# A three-helix minibinder against a Pseudonocardia DUF222 protein

We start with a 71-residue minibinder, three helices resting against a largely helical face of a DUF222 domain-containing protein from an unclassified Pseudonocardia. Every structure and outcome here comes from a model's prediction, and none from an experiment.

The target: MSTTHTAHQHDDRLPVTERVLAALDELTEQFSTIAAEAPDSNTAHALRADRLATICARRVAWWNLLLTRRHRDGLSRLFVRAVIHAAGQEQDRARFWRDAAADWRARAERRPTSDVAGAMSNHHDLGIAS

The starting design: MSEKTWEGIFAVTRALLRMHIEGNNDPKDYAKAIEEVSEKYGALNYPGFRKFVEDLLEIVEEEAEELEEEQ

This is the structural model for those sequences.
Amino acid sequence: MSTTHTAHQHDDRLPVTERVLAALDELTEQFSTIAAEAPDSNTAHALRADRLATICARRVAWWNLLLTRRHRDGLSRLFVRAVIHAAGQEQDRARFWRDAAADWRARAERRPTSDVAGAMSNHHDLGIAS
Amino acid sequence: MSEKTWEGIFAVTRALLRMHIEGNNDPKDYAKAIEEVSEKYGALNYPGFRKFVEDLLEIVEEEAEELEEEQ
């Protein structure tokens, strides 16, 4: 019971760098949890991949915040170079999972449920002329 | 695939930023941390990670030389 006057007022004053790293660590835990799911359908695989891509994109935004604030936070060339690489790899991860989601979604469309005739009938009802 | 490279880049970058937060600005300590985390992670067999480490160590060496010139 020592939480009443402890560092909570001063914790909000932590360097932006520390707050960014904490956010990235939290998103890494979320990534690990979702990555460990065992999807049981093409659609479930696509949803998992989309959620992973979204997490990576949020991590990119946090990396970019460090780059935007690099002068205020006193980040020398060494740190800027490291963060640029980390952000670039995160962008590549986001792209990978986005592409994976699209692939799984395409597989789901090629292997519809047992109601294939209904899906094709609905397609005809929409009057798609090509 | 590139997950090992990403994990390594994040680990090294996190360690360096932690040192920055703690006020450690000695290039020799940066080089040591880069090498220790890289070895612990075990990803130096991945060419992308190796290049990242080499690029950082080159910068550290340049910064160390600049400090000696100022003395």
């Amino acid at each position: 019971m020592s939480t009443t006057h402890t560092a909570h007022q001063h914790d909000d004053r932590l360097p932006v760098t520390e707050r960014v790293l904490a956010a990235l660590d939290e998103l890494t835990e979320q990534f690990s949890t979702i990555a460990a799911e065992a999807p049981d359908s093409n659609t479930a695989h696509a949803l998992r991949a989309d959620r992973l891509a979204t997490i990576c994109a949020r991590r990119v935004a946090w990396w970019n915040l460090l780059l935007t604030r690099r002068h205020r936070d006193g980040l020398s060339r060494l740190f800027v170079r490291a963060v640029i690489h980390a952000a670039g790899q995160e962008q590549d991860r986001a792209r990978f999972w986005r592409d994976a989601a699209a692939d799984w979604r395409a597989r789901a469309e090629r292997r519809p449920t047992s109601d294939v005739a209904g899906a094709m009938s609905n397609h005809h009802d929409l009057g798609i002329a090509s | 695939m590139s997950e090992k490279t990403w994990e390594g880049i994040f680990a090294v970058t996190r360690a360096l930023l932690r040192m920055h937060i703690e006020g450690n600005n000695d290039p020799k300590d940066y080089a040591k941390a880069i090498e220790e985390v890289s070895e612990k992670y075990g990803a130096l067999n991945y060419p992308g990670f190796r290049k990242f480490v080499e690029d950082l160590l080159e910068i550290v060496e340049e910064e160390a030389e600049e400090l000696e010139e100022e003395q």

The binder's first helix makes most of the contact. Its Trp6, Ile9, Phe10, Thr13, Leu16, Leu17 and Ile21 form a stripe that runs from target Arg93, across Trp63 and Phe79, to Thr17. Alongside, binder Arg14 and Arg18 pair with target Asp25 and Glu18. The third helix covers target Leu78 and Ala82, while the second contributes binder Tyr30. We make each set of substitutions in the best binder so far, the incumbent, and compare the result with it.

## Around target Arg77, Leu78 and Phe79

We begin with glutamate 62 to methionine, which comes out about level with the start in the prediction. The glutamate forms a salt bridge with target Arg77, whereas methionine only grazes that residue. The bridge seems to be worth little, as is common where water competes for the charges. We keep the starting design.

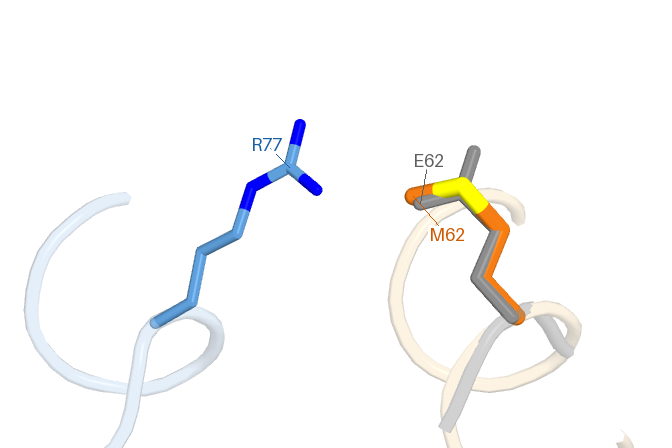
Glutamate 62 to methionine beside target Arg77, with the old side chain gray, the new one orange and the target's residues blue. In every panel, a dashed line is a polar contact in that particular model; a bond that most other predictions lack is treated as absent in the text.

Next come isoleucine 21 to threonine, leucine 56 to glutamine and glutamate 63 to aspartate, and the design comes out behind. Binder Thr21 hydrogen-bonds to target Thr17, binder Gln56 to the backbone of target Leu78, and binder Asp63 pairs with target Arg77. But position 21 loses its packing against target Leu21, and position 56 against Arg81. The new polar contacts probably fail to repay the lost hydrophobic surface.

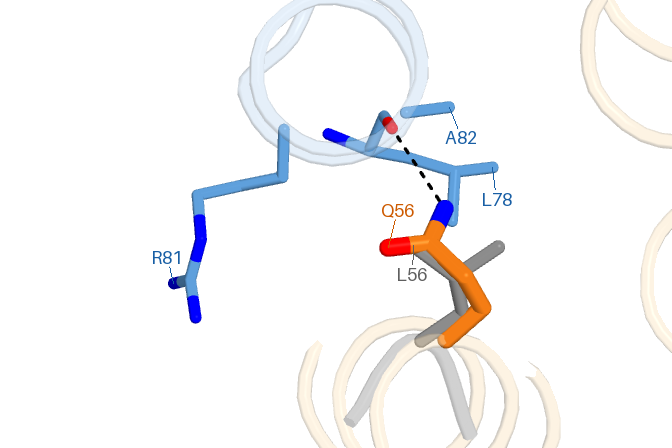
Leucine 56 to glutamine, with target Leu78, Arg81 and Ala82.

Leucine 16 to asparagine, tyrosine 30 to phenylalanine and leucine 56 to lysine together land far behind in the prediction. Binder Phe30 keeps the tyrosine's contacts, but Asn16 and Lys56 both let go of target Leu78. Putting polar groups beside that greasy side chain is the likely cost, and new contacts from binder Glu3 to target Trp97 do not offset it.

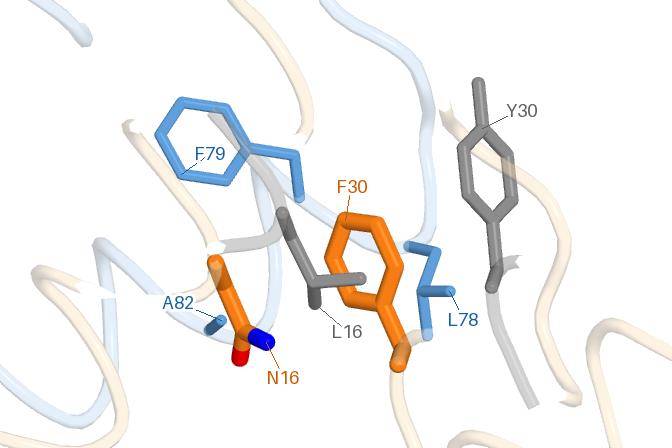
Tyrosine 30 to phenylalanine and leucine 16 to asparagine, near target Leu78 and Phe79.

With leucine 17 to isoleucine, leucine 56 to valine and glutamate 62 to arginine, we again come out far behind. Binder Ile17 misses target Val83, binder Val56 retains only target Leu78, and position 62 loses its salt bridge. Since that bridge was dispensable earlier, suspicion falls on the two replacements for leucine, which branch closer to the backbone and suit a helix less well.

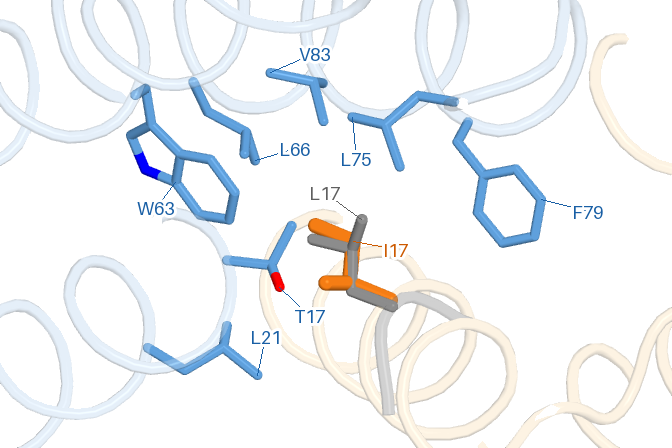
Leucine 17 to isoleucine among target Thr17, Leu21, Phe79 and Val83.

The prediction also puts leucine 17 to valine with isoleucine 21 to arginine far behind. The shorter valine no longer reaches target Phe79 or Val83. The arginine gains a salt bridge to target Glu18 but gives up Thr17 and Leu21. A charge pair looks like poor compensation for packing, though we cannot separate the two substitutions.

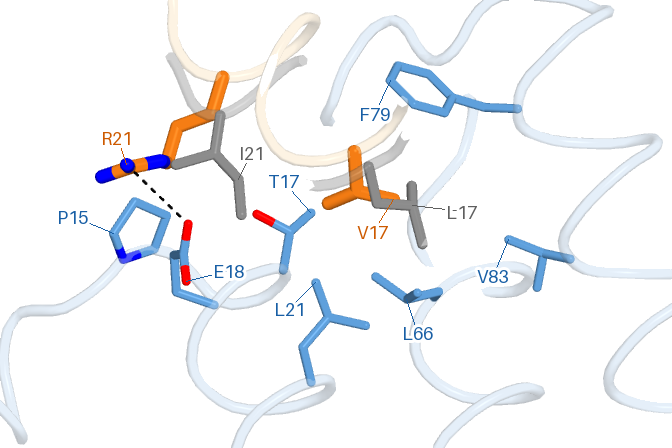
Leucine 17 to valine and isoleucine 21 to arginine, with target Glu18, Leu21, Phe79 and Val83.

Glutamate 63 to asparagine comes out roughly even. The glutamate only brushes target Ser76, Arg77 and Leu78, and the asparagine only Arg77, so little seems to be at stake. The start remains our incumbent.

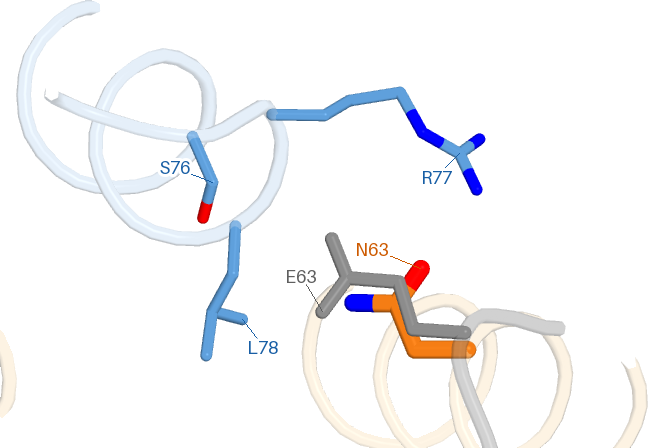
Glutamate 63 to asparagine beside target Ser76, Arg77 and Leu78.

## The first helix and its flanks

Changing glutamate 3 to glutamine leaves the prediction about where it was. The glutamate has no lasting partner, and the glutamine makes just a glancing contact with target Arg93. We do not carry it forward.

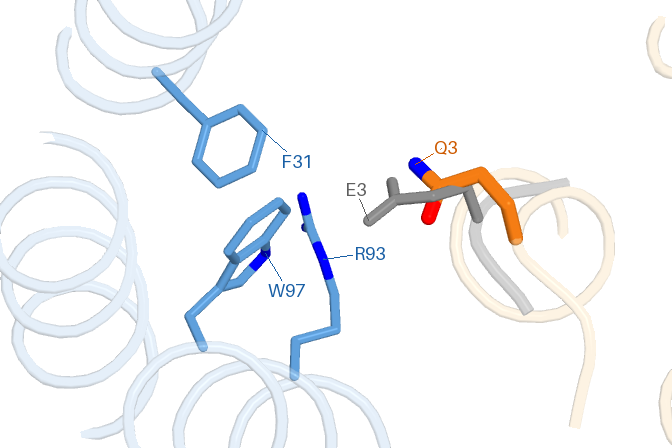
Glutamate 3 to glutamine, with target Phe31, Arg93 and Trp97.

Now take threonine 13 to phenylalanine with valine 60 to isoleucine: this design comes out far behind. Position 60 still rests on target Leu78, and the new ring adds target Ala86 to the threonine's contacts with Trp63, Ala82 and Val83. One turn away, however, binder Ile9 loses target His85, Ala86 and Gln89. The ring may be too bulky for its slot, propping the neighbouring stretch of helix off the surface.

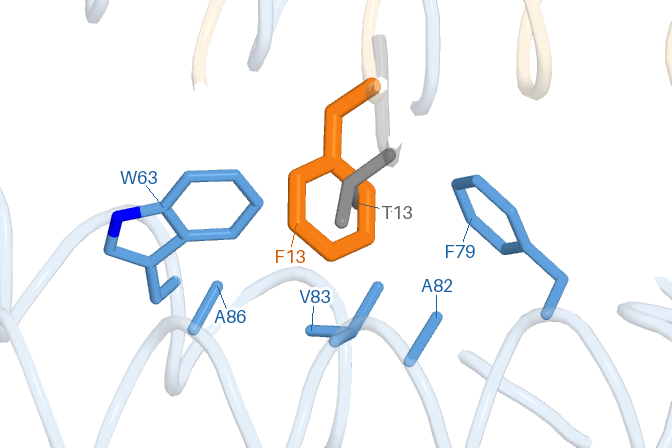
Threonine 13 to phenylalanine among target Trp63, Ala82, Val83 and Ala86.

Isoleucine 9 to valine, phenylalanine 10 to leucine and leucine 56 to phenylalanine likewise finish far behind. Each sheds something: position 9 loses target His85, position 10 its firm seat on Leu24 and Trp63, and position 56 Arg81. Binder Leu16 also slips off target Leu78, suggesting a disturbed fit across the interface despite a few new contacts.

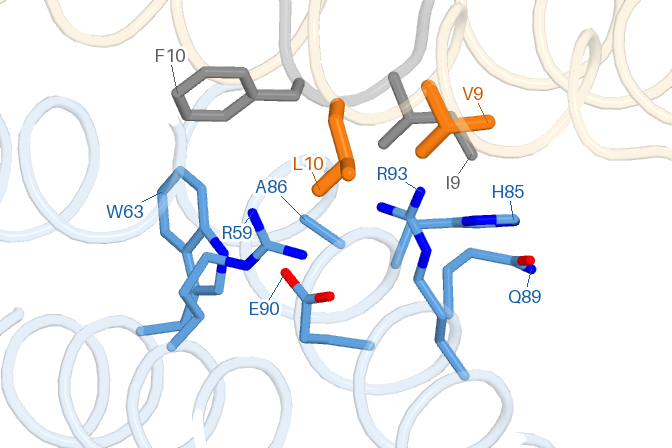
Phenylalanine 10 to leucine and isoleucine 9 to valine, with target Trp63, His85, Ala86 and Gln89.

Glutamate 63 to serine essentially ties with the incumbent, which stays. Like the glutamate, serine only skims target Arg77. The bridge from binder Arg18 to target Glu18 disappears too, at no apparent cost.

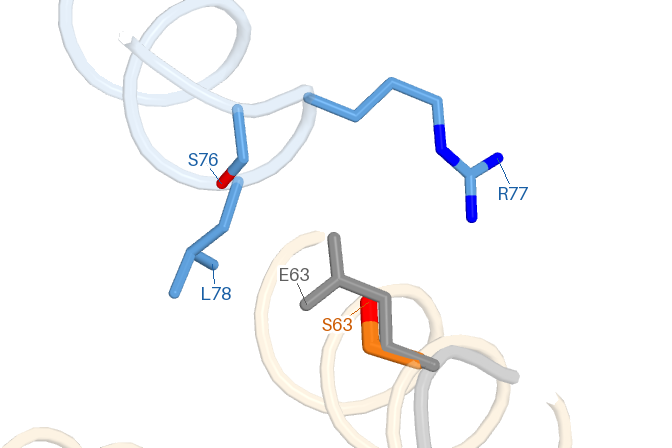
Glutamate 63 to serine beside target Ser76, Arg77 and Leu78.

Glutamate 7 to aspartate comes out ahead in the prediction and gives us a new incumbent. The glutamate has no settled contact, but the aspartate forms a salt bridge with target Arg93. Next door, binder Trp6 gains a hydrogen bond to target Gln89 and packing against Phe96. The charge is unchanged, so geometry is the likely explanation: a side chain one carbon shorter may hold its carboxylate where the arginine can use it.

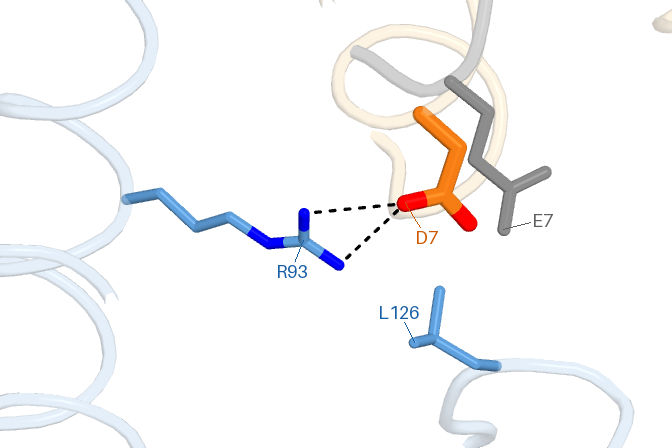
Glutamate 7 to aspartate, with target Arg93 and Leu126.

On that background, leucine 16 to alanine falls behind. Alanine still meets target Phe79 but cannot reach Leu78, and binder Leu56 loses that same partner. Because this substitution stands alone, it is our cleanest evidence that covering target Leu78 takes a sizeable side chain here.

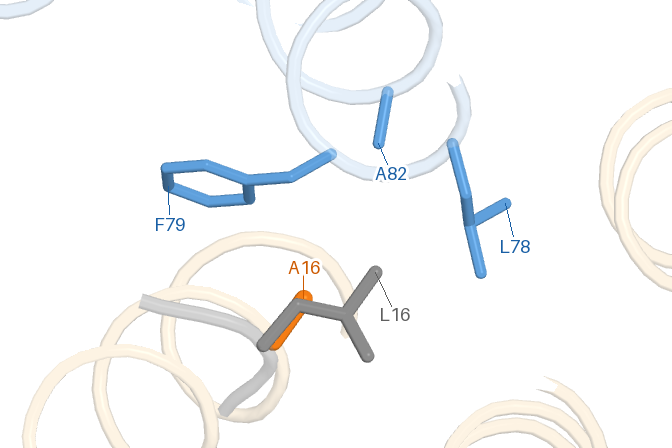
Leucine 16 to alanine, with target Leu78, Phe79 and Ala82.

## From the rim to target Trp63

Glutamate 66 to arginine comes out about level, and we leave it aside. In the incumbent, the glutamate pairs with target Arg77; now two positive charges sit close together. If even that reversal goes unnoticed, this edge probably contributes little.

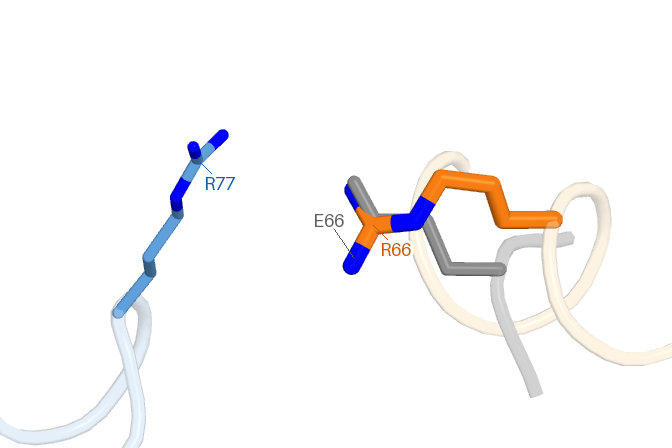
Glutamate 66 to arginine beside target Arg77.

Methionine 1 to proline with phenylalanine 49 to leucine moves ahead in the prediction, and both join the incumbent. Position 1 grazes target Gln89 before and after, and position 49 has no stable target contact in either design. The contacts do not explain this gain, and we cannot assign it to either substitution.

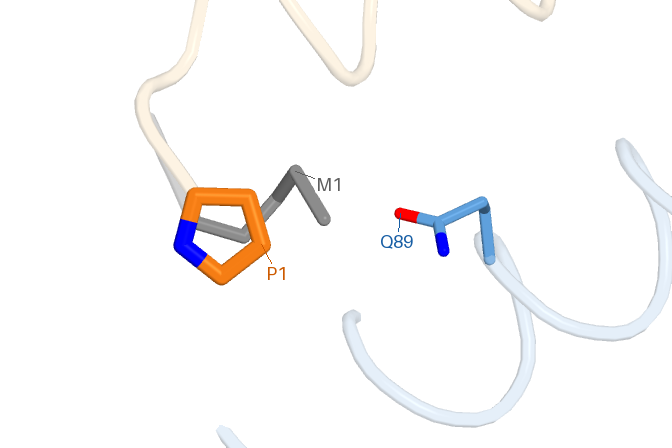
Methionine 1 to proline near target Gln89.

A design combining isoleucine 9 to glutamate, phenylalanine 10 to tryptophan and glutamate 62 to serine comes out far behind. The tryptophan keeps target Leu24 and Trp63 and adds a hydrogen bond to Thr28. But binder Glu9 abandons target His85, Ala86 and Gln89, binder Trp6 loses its recently gained contacts, and binder Ser62 leaves target Arg77. A charge in the hydrophobic stripe is a plausible culprit, although the larger ring may contribute.

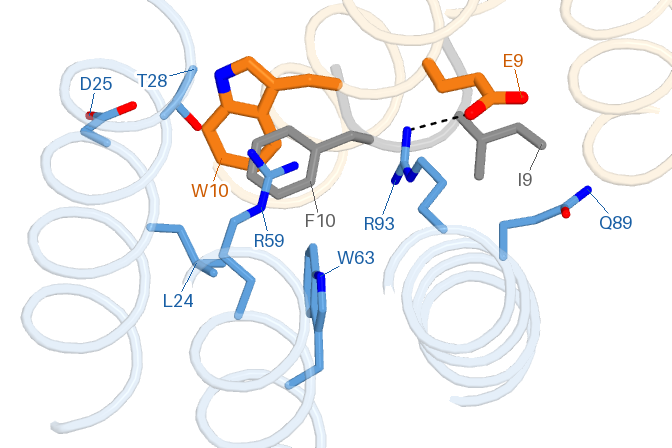
Phenylalanine 10 to tryptophan and isoleucine 9 to glutamate, with target Leu24, Thr28, Trp63 and Gln89.

For valine 37 to threonine with leucine 44 to aspartate, the prediction is about even. Neither position engages the target before or after, and the incumbent stands.

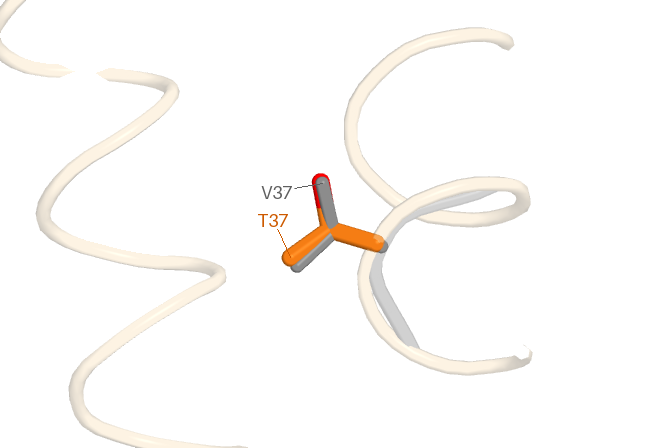
Valine 37 to threonine, with no target residue near enough to draw.

Arginine 14 to leucine, tyrosine 30 to histidine and glutamate 70 to alanine come out ahead, and we keep all three. The arginine lies on target Leu21 and pairs with Asp25; the leucine spreads over target Leu21, Leu24 and Trp63, while binder Arg18 takes over the salt bridge. Position 30 still touches target Leu78, and position 70 remains uninvolved. Extra hydrophobic packing with the charge pair preserved is an attractive explanation, but no design isolates it.

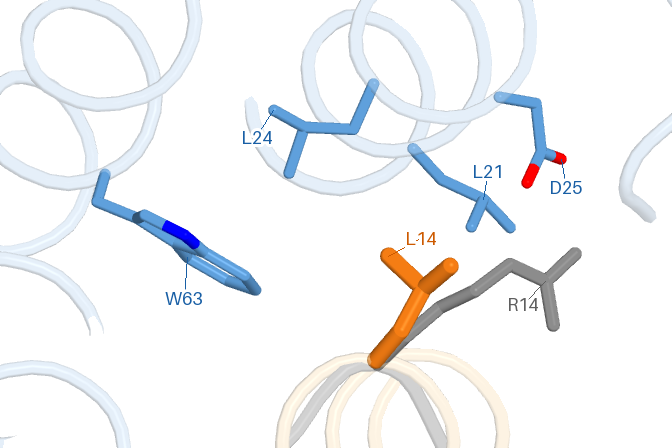
Arginine 14 to leucine among target Leu21, Leu24, Asp25 and Trp63.

Phenylalanine 10 to valine ends up behind this incumbent. The ring spans target Leu24, Arg59 and Trp63, whereas valine meets only Glu90, and binder Leu14 loses target Leu21 as well. Valine appears too small to fill this space.

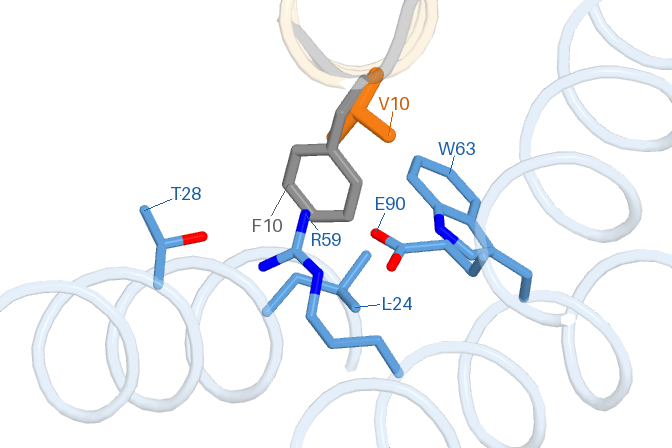
Phenylalanine 10 to valine, with target Leu24, Arg59, Trp63 and Glu90.

With threonine 13 to serine, histidine 20 to tryptophan and leucine 56 to isoleucine, the design comes out behind in the prediction. Serine hydrogen-bonds to the backbone of target Ala82 but loses Val83 and Ala86. Tryptophan extends the histidine's contacts to target Gly74 and Ser76, while isoleucine loses the leucine's grip on target Leu78 and Ala82. Thinner packing in the centre may outweigh added contact at the loop.

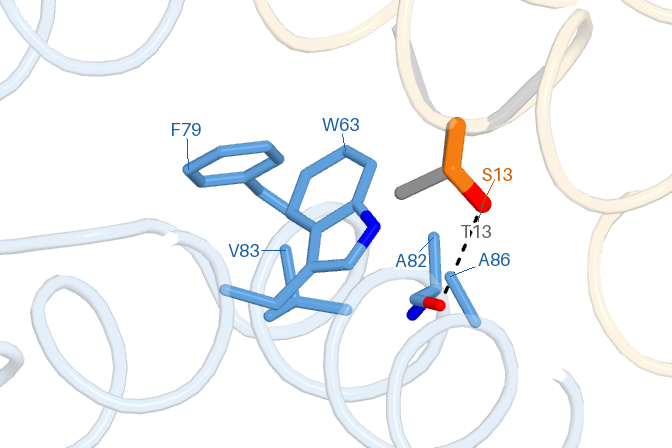
Threonine 13 to serine among target Trp63, Ala82, Val83 and Ala86.

## The whole interface

The best design comes out far ahead of the start, with a confidently predicted interface. It carries methionine 1 to proline, glutamate 7 to aspartate, arginine 14 to leucine, tyrosine 30 to histidine, phenylalanine 49 to leucine and glutamate 70 to alanine.

Its sequence: PSEKTWDGIFAVTLALLRMHIEGNNDPKDHAKAIEEVSEKYGALNYPGLRKFVEDLLEIVEEEAEELEEAQ

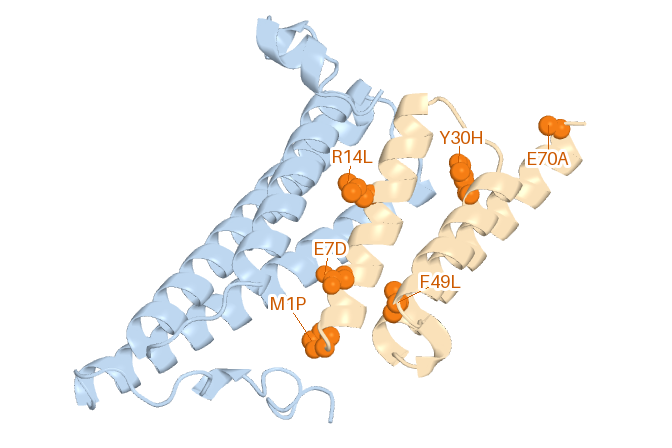
The final complex, with the target pale blue, the binder pale orange and the side chains that differ from the start as orange spheres.

So what does this target want? The predictions favor a closely fitted, mostly hydrophobic stripe on the binder's first helix. Single substitutions support an aromatic ring at position 10, against target Leu24 and Trp63, and leucine at 16, against target Leu78 and Phe79. Combined substitutions point, less directly, to isoleucine at binder positions 9 and 21, a compact threonine at 13, and leucine at 14, 17 and, on the third helix, 56.

Among charges, they favor aspartate at binder position 7, which pairs with target Arg93 beside binder Trp6, while the pairs around target Arg77 appear optional. What the predictions discourage is shortening or reshaping the central side chains, crowding position 13, and trading hydrophobic packing for polar contacts.